User: What is the target, and where does the nanobody sit on it?

Expert: It is an ImmA/IrrE family metallo-endopeptidase from Weissella viridescens, or possibly one domain of it. The site spans helices near both ends of the chain and their adjoining loops.

User: Here is the target: MTGTSLGQLRKYLEYLAHESGIDVVYSYDMGPNTTDFVMPKLKTIILNMHYQTPVSLAFRLAHEISHLLYGDYSSQQLYHFSPLCVTSEERAAHVGAIHLIAKYVYQEVPKEYRNYFEFMDILGLPSSFENMVIEELMEL

And here is the starting nanobody: QVQLQESGGGLVQPGGSLRLSCAASGTTIDGNVMGWYRQAPGKERELVASIILFDSTYYAESVEGRFTISRDNVKNTLYLQMNSLKPEDTAMYYCRDRFTGSWGQGTQVTVSS

This is the structural model for those sequences.
């Protein structure tokens, strides 16, 4: 059941990307230590299907969409996914990703029924995300 | 193209039961966030029951213990079992796919002596 739910979430995020003019490419040609990235000028997301990370593919996709929807393009040709990065840009991309997913899952659900622990668990989010997730689920 | 077709509504006496169905095409309901909503005359549409992420369920307080949401992934159909119906449950019932935000056409439930 969990894998099916993540698959449907990924399909929803692909739909959002398409509606926003964003191309999503699934690459099998990169090594396990190369992160996902986005090319802002091309509005293209590259997801490394060999990337070794506990973070779910759905969350990684939402993160890169968030870069393109909410990011600053002024000097950057590439954005790289980093589950450990706490820069203001990476933090904003994580917040944006949580927002996109939480809106899909919980927007019409009363906040006392929004389960942050379950949310983090299925998406593969490390414990350092806890406060960020709690804040976003409460503020829908 | 996603299409949702509700059925199973009707006229029933207080205390009776109905089972609503929502047949989906153009999408799979397995693992999807789906919900039943209702709208009584002169009131806003409200969420009655939902299957949320990870197959957790939500029920509005007014129906908890009386209504049960479920799905049949083989038939690609969402259900709402409504027991112990009250006149206050009278409404048009809609199913909704959160993926596209699509609504069905609705099915009328009327609880009256």
């Amino acid at each position: 059941m969990t894998g099916t739910s993540l698959g449907q979430l990924r399909k929803y995020l692909e739909y959002l990307a398409h509606e926003s003019g964003i191309d999503v490419v699934y690459s099998y040609d990169m090594g396990p230590n190369t992160t996902d990235f986005v090319m802002p000028k091309l509005k293209t997301i590259i997801l490394n299907m060999h990337y070794q990370t506990p973070v779910s593919l759905a969350f990684r996709l939402a993160h890169e969409i968030s870069h393109l929807l909410y990011g600053d393009y002024s000097s950057q040709q590439l954005y790289h996914f980093s589950p450990l990065c706490v820069t203001s840009e990476e933090r904003a991309a994580h917040v944006g990703a949580i927002h996109l997913i939480a809106k899909y899952v919980y927007q019409e659900v009363p906040k006392e029924y929004r389960n942050y622990f379950e949310f983090m668990d299925i998406l593969g989010l490390p414990s350092s995300f806890e406060n960020m997730v709690i804040e976003e689920l409460m503020e829908l | 193209q996603v299409q949702l077709q509700e059925s199973g509504g009707g006229l029933v006496q207080p205390g009776g039961s109905l089972r609503l169905s929502c047949a989906a095409s153009g999408t799979t309901i397995d693992g999807n966030v789906m919900g039943w909503y209702r709208q009584a005359p002169g009131k806003e549409r409200e969420l009655v029951a939902s299957i949320i992420l990870f197959d957790s369920t939500y029920y509005a307080e007014s129906v908890e213990g009386r209504f049960t949401i479920s799905r049949d992934n083989v038939k690609n159909t969402l259900y709402l079992q409504m027991n112990s119906l009250k006149p206050e449950d009278t409404a048009m019932y809609y199913c909704r796919d959160r993926f596209t935000g699509s609504w069905g056409q609705g099915t009328q439930v009327t609880v009256s002596s």

How do they meet?

Expert: All structures and binding outcomes here are computed by evaluating modelled interfaces, not measured. Numbering runs sequentially along each chain, without an antibody scheme.

The binder's CDR1 meets target Thr4 and Tyr104, while CDR2 covers target Val105, Tyr106, Pro110, Tyr113, Glu118 and Ile122. CDR3 reaches the target's first helix, Lys103, Tyr104 and Glu108, and framework residues also touch Glu108.

User: What does F99L do in CDR3?

Expert: Predicted binding is weaker, so the start remains the running best. Binder Phe99 lies against target Lys11, Tyr12 and Tyr15, and with leucine the model cannot place the nanobody reliably. A flat ring probably covers that surface better.

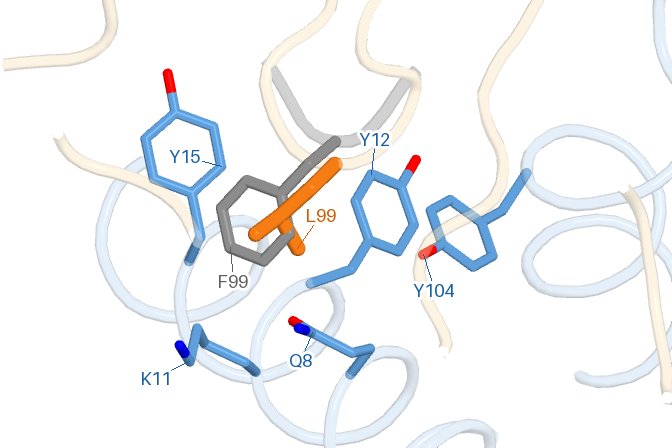
F99L near target Lys11, Tyr12 and Tyr15, with the old side chain gray, the new one orange and target residues blue. The close-ups each come from a single predicted structure, whose polar contacts are dashed; a bond that most other predictions lack is treated as absent in the text.

User: How about L53M with Y58H in CDR2?

Expert: Computed binding goes down sharply. Binder Leu53 touches target Val105, and binder Tyr58 rests on target Pro110 and Tyr113. Flexible methionine and smaller, polar histidine may suit these patches poorly, but there is no dependable pose, and neither can be blamed alone.

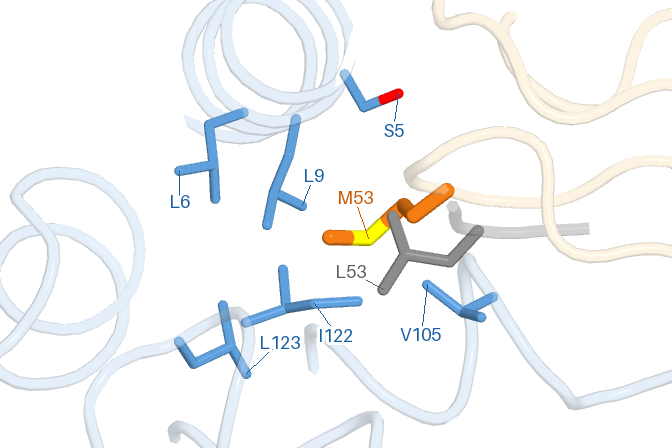
L53M near target Leu9, Val105 and Ile122.

User: And N32H with L53F?

Expert: The modelled interaction gets stronger, making this the running best. Binder Asn32 hydrogen-bonds to target Tyr104, whereas His32 bonds to target Gln8. Phe53 keeps target Val105 and adds Leu9 and Ile122, plausibly filling a hydrophobic patch. The binder's Val33 backbone now bonds to target Tyr104, and its Phe99 trades target Tyr15 for Gln8. The credit belongs to the pair.

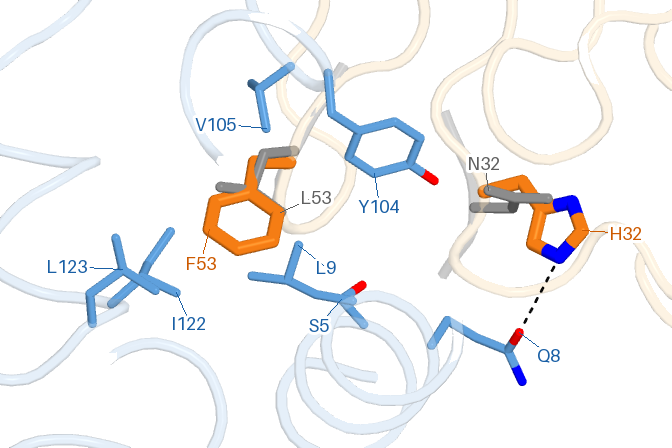
N32H and L53F near target Gln8, Leu9, Tyr104, Val105 and Ile122.

User: What follows from Y58F?

Expert: This design is far inferior by the score. Binder Tyr58 sits on target Val109, Pro110 and Tyr113. Phenylalanine removes only the hydroxyl, yet the pose becomes uncertain. No hydrogen bond is seen for that hydroxyl, so the contacts leave this unexplained.

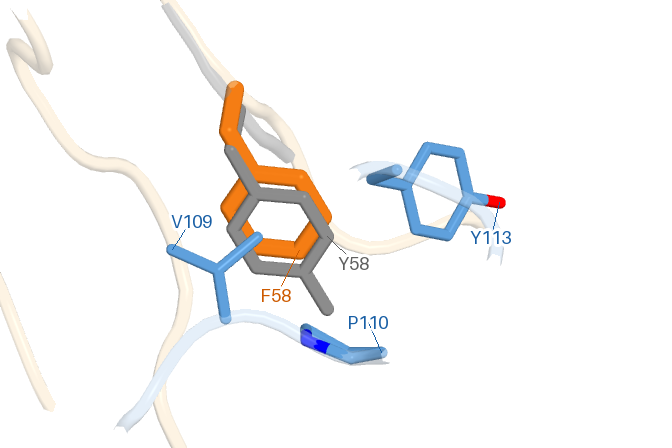
Y58F beside target Val109, Pro110 and Tyr113.

User: What about R98V together with F99L?

Expert: The pair is predicted to be very harmful, and yields no trustworthy pose. Binder Arg98 hydrogen-bonds to the target's Lys103 backbone and Gln107, and forms a salt bridge with Glu108. Valine's side chain can do none of this, and Leu99 again removes the ring from target Lys11 and Tyr12.

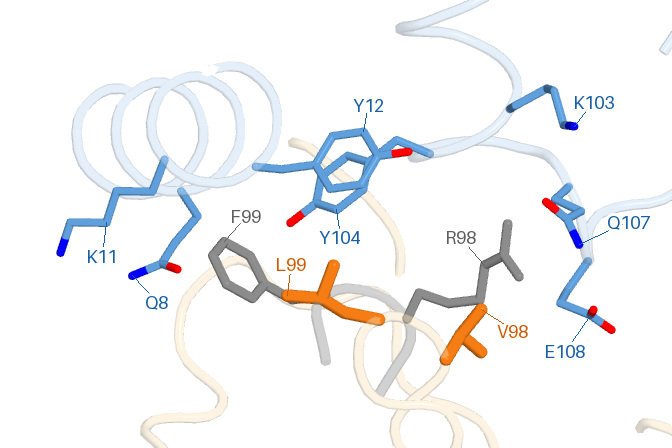
R98V and F99L near target Lys11, Tyr12, Lys103, Gln107 and Glu108.

User: And R98Y by itself?

Expert: Predicted binding is much weaker, with no settled placement. Tyrosine is large and can donate a hydrogen bond, but it cannot form a salt bridge with target Glu108. Arginine's charge and multiple donors are probably what this position needs.

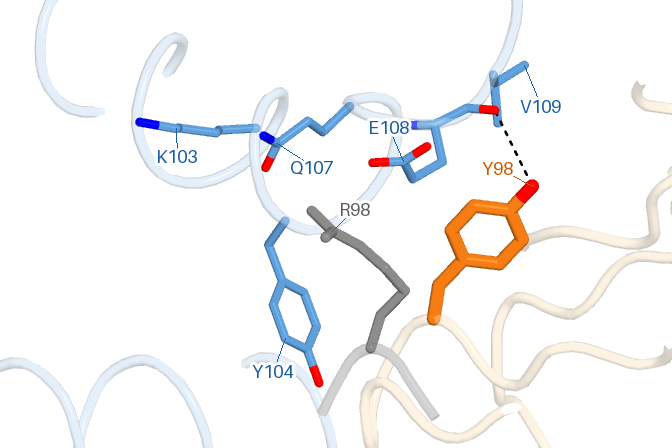
R98Y near target Lys103, Tyr104, Gln107 and Glu108.

User: How does F54W fare in CDR2?

Expert: Computed binding goes up, and this becomes the running best. Binder Phe54 touches target Thr2, Ser5 and Ile122. Trp54 keeps Ile122, reaches Met1, Glu118 and Phe119, and hydrogen-bonds to Glu118. The indole offers more surface and an NH donor, which likely explains the gain. The binder's Phe53 backbone also bonds to target Ser5, though its Arg98 lets go of target Gln107.

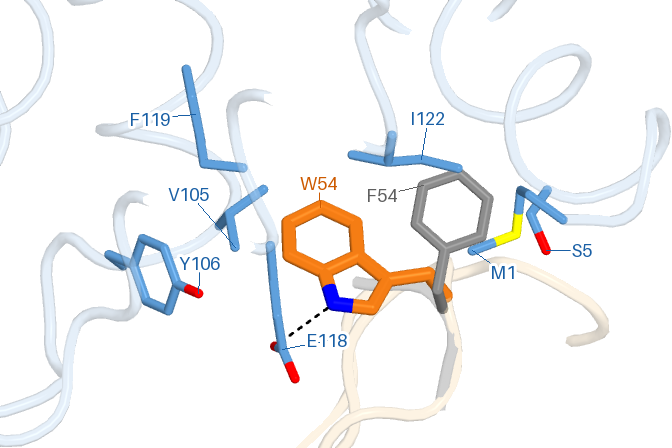
F54W near target Met1, Glu118, Phe119 and Ile122.

User: What happens with F53L and Y58V?

Expert: The modelled interaction gets much weaker. Binder Leu53 still touches target Leu9 and Val105, trading packing on Ser5 for Tyr104. Val58 keeps target Val109 and Tyr113 but misses Pro110, and binder Leu47 loses target Glu108 and Val109. The smaller side chains seem to loosen the fit, though their effects cannot be separated.

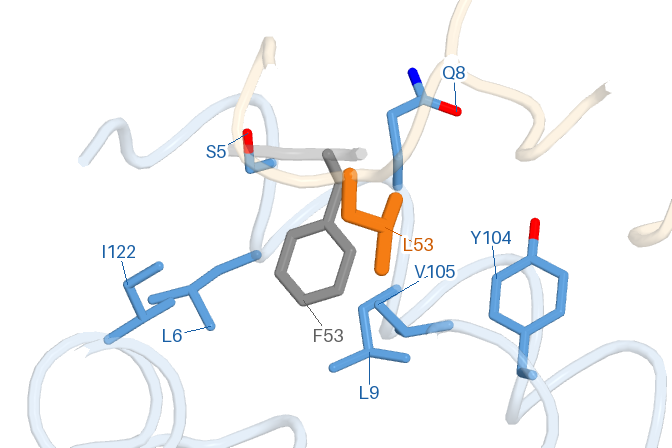
F53L near target Ser5, Leu9, Tyr104 and Val105.

User: What of Y58R with Y59K?

Expert: Computed binding drops steeply, and the model finds no convincing arrangement. Binder Tyr59 only grazes target Tyr113, while binder Tyr58 covers target Val109, Pro110 and Tyr113. Two flexible cations may be a poor match for this largely nonpolar surface.

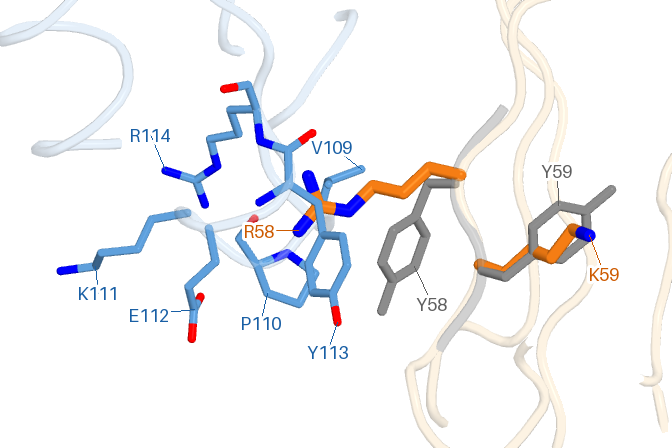
Y58R and Y59K, overlaid on the earlier pose, near target Val109, Pro110 and Tyr113.

User: And I52Y, also in CDR2?

Expert: It is superior by the score and becomes the running best. Binder Tyr52 touches target Val105 and Tyr106 just as isoleucine does, while binder Trp54 loses target Met1 and Phe119. A ring may fit more snugly, but the contacts do not show why it helps.

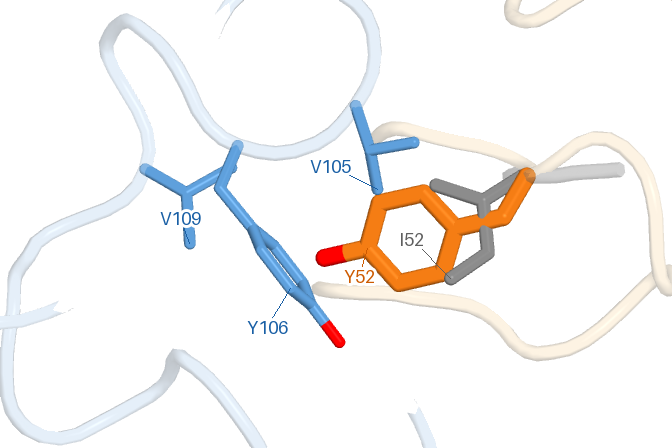
I52Y beside target Val105, Tyr106 and Val109.

User: What does V33L do in CDR1?

Expert: Predicted binding is far weaker, with an unreliable pose. Binder Val33 nestles against target Tyr104 and Val105, and its backbone bonds to Tyr104. The longer leucine may crowd that close approach.

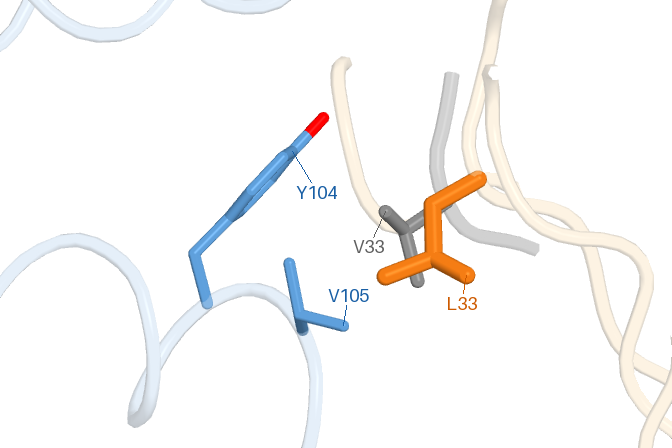
V33L beside target Tyr104 and Val105.

User: And nearby I29V?

Expert: It is predicted to be harmless, scoring about the same. Neither residue makes lasting contact with the target, which probably explains the tolerance. The running best keeps Ile29.

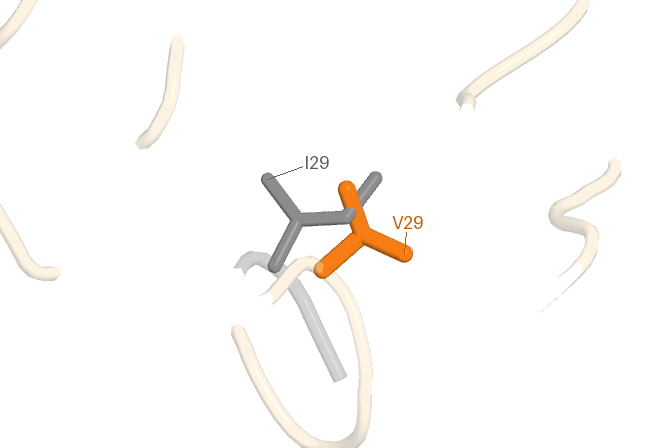
I29V, with no target residue close enough to draw.

User: How about G31S?

Expert: The modelled interaction weakens greatly, and no clear pose emerges. Binder Gly31 only brushes target Gln8 and Tyr104, so its contacts explain little. Perhaps the loop needs glycine's backbone freedom or has no room for a side chain.

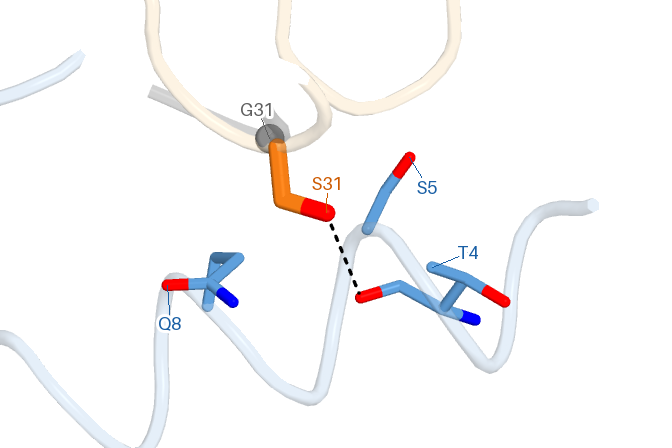
G31S near target Thr4, Ser5 and Gln8.

User: What does F53L do alone?

Expert: Computed binding goes down a long way. Binder Phe53 spans target Ser5, Leu9, Val105 and Ile122, and with leucine the placement is doubtful. This isolates position 53 and suggests the larger ring is needed to bridge these helices in the running best.

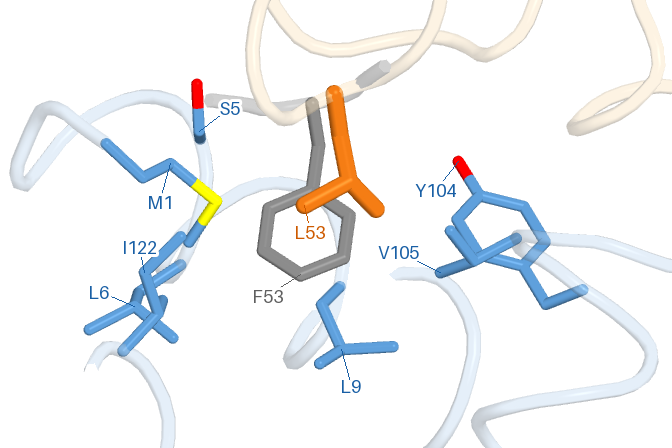
F53L near target Ser5, Leu9, Val105 and Ile122.

User: And V33Y with Y58D?

Expert: Together they are predicted to be highly harmful, leaving no credible pose. Tyr33 adds bulk where the binder closely approaches target Tyr104 and Val105, and Asp58 replaces the ring on target Pro110 with a small anion. Either could be responsible.

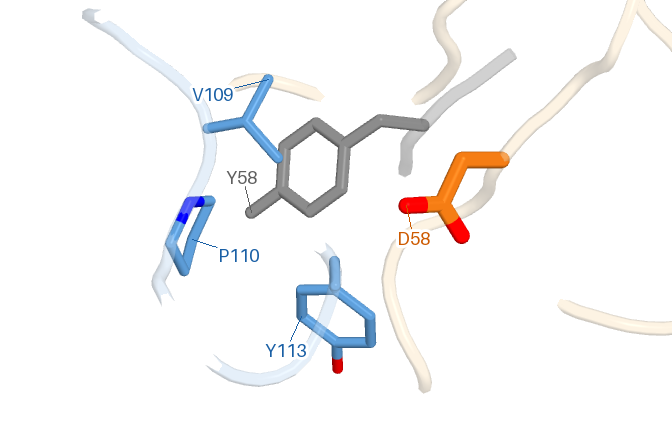
Y58D beside target Val109, Pro110 and Tyr113.

User: What about Y52V and W54H?

Expert: The design is much inferior by the score, and its pose is unresolved. Valine offers less surface than binder Tyr52 to target Val105 and Tyr106. Histidine can donate a hydrogen bond, but may not reach target Glu118 while covering Ile122 as binder Trp54 does.

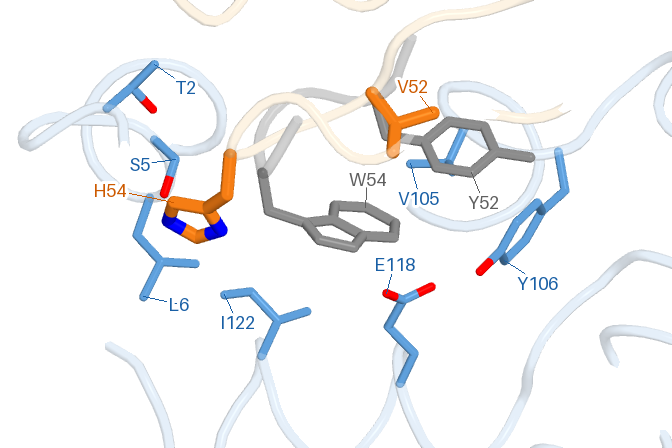
Y52V and W54H, overlaid on the earlier pose, near target Val105, Tyr106, Glu118 and Ile122.

User: How do D30S and W54F fare?

Expert: Predicted binding is much weaker, without a dependable pose. Binder Asp30 scarcely meets target Gln8, whereas Phe54 gives up the donor for target Glu118. The earlier F54W result makes position 54 the likelier cause, though serine is not cleared.

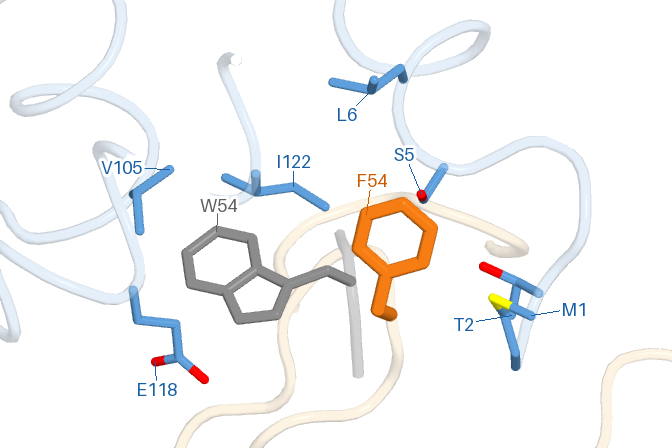
W54F, overlaid on the earlier pose, near target Val105, Glu118 and Ile122.

User: And D30Y with Y52F?

Expert: The modelled interaction gets stronger, giving a new running best. Where binder Asp30 hardly reaches the target, Tyr30 lies on target Gly3 and Thr4 and hydrogen-bonds to the Gly3 backbone. Phe52 keeps target Val105 and Tyr106 and adds Val109, suggesting the hydroxyl is dispensable. Binder Trp54 also gains target Tyr106. Either substitution or both may drive the gain.

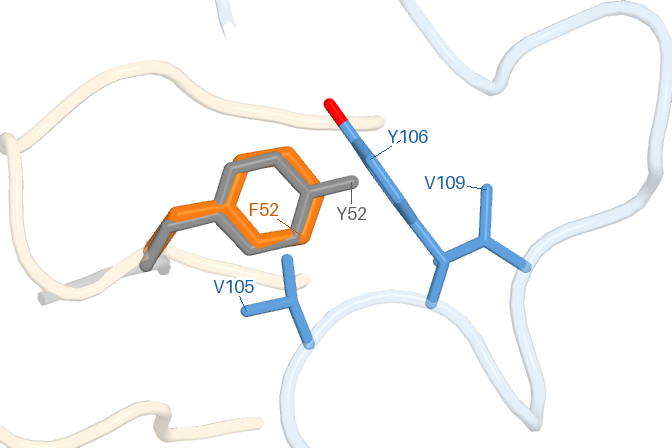
Y52F beside target Val105, Tyr106 and Val109.

User: Which design is best overall?

Expert: That last one, which carries D30Y, N32H, I52F, L53F and F54W relative to the start: QVQLQESGGGLVQPGGSLRLSCAASGTTIYGHVMGWYRQAPGKERELVASIFFWDSTYYAESVEGRFTISRDNVKNTLYLQMNSLKPEDTAMYYCRDRFTGSWGQGTQVTVSS

Its predicted binding is far stronger than the start's, and its interface is modelled with confidence.

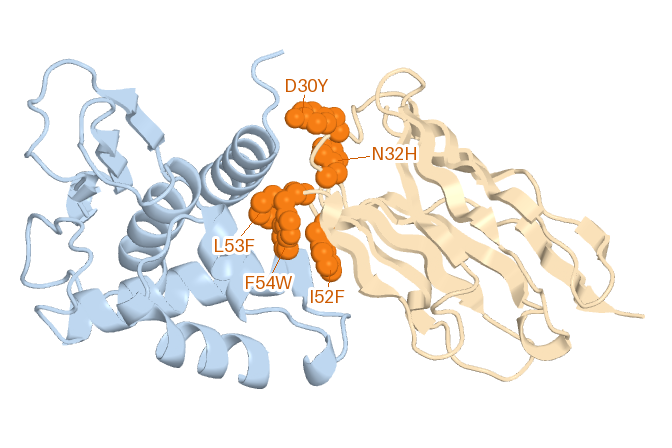
The final complex, with the target pale blue, the binder pale orange and side chains that differ from the start as orange spheres.

User: So what does this target want from a binder?

Expert: The predictions favor an aromatic CDR2 over the hydrophobic patch around target Val105 and Ile122. That means a ring at binder position 52, phenylalanine at 53, and tryptophan at 54, which joins Ser56 in bonding to target Glu118. Binder position 58 favors tyrosine against target Pro110 and Tyr113.

Target Glu108 is met by binder Arg96, Arg98 and Tyr37, so the predictions favor retaining those charges and donors, along with Phe99 on target Lys11 and Tyr12. In CDR1 they favor small Gly31 and Val33 near target Tyr104. Tyr30 and His32 each arrive in a pair, and His32 shows no steady contact in the final model, so their value is less certain.

The predictions disfavor shrinking the CDR2 rings, replacing binder Tyr58 or Phe99, removing the charge at 98, and adding bulk at 31 or 33, where even conservative substitutions can be costly.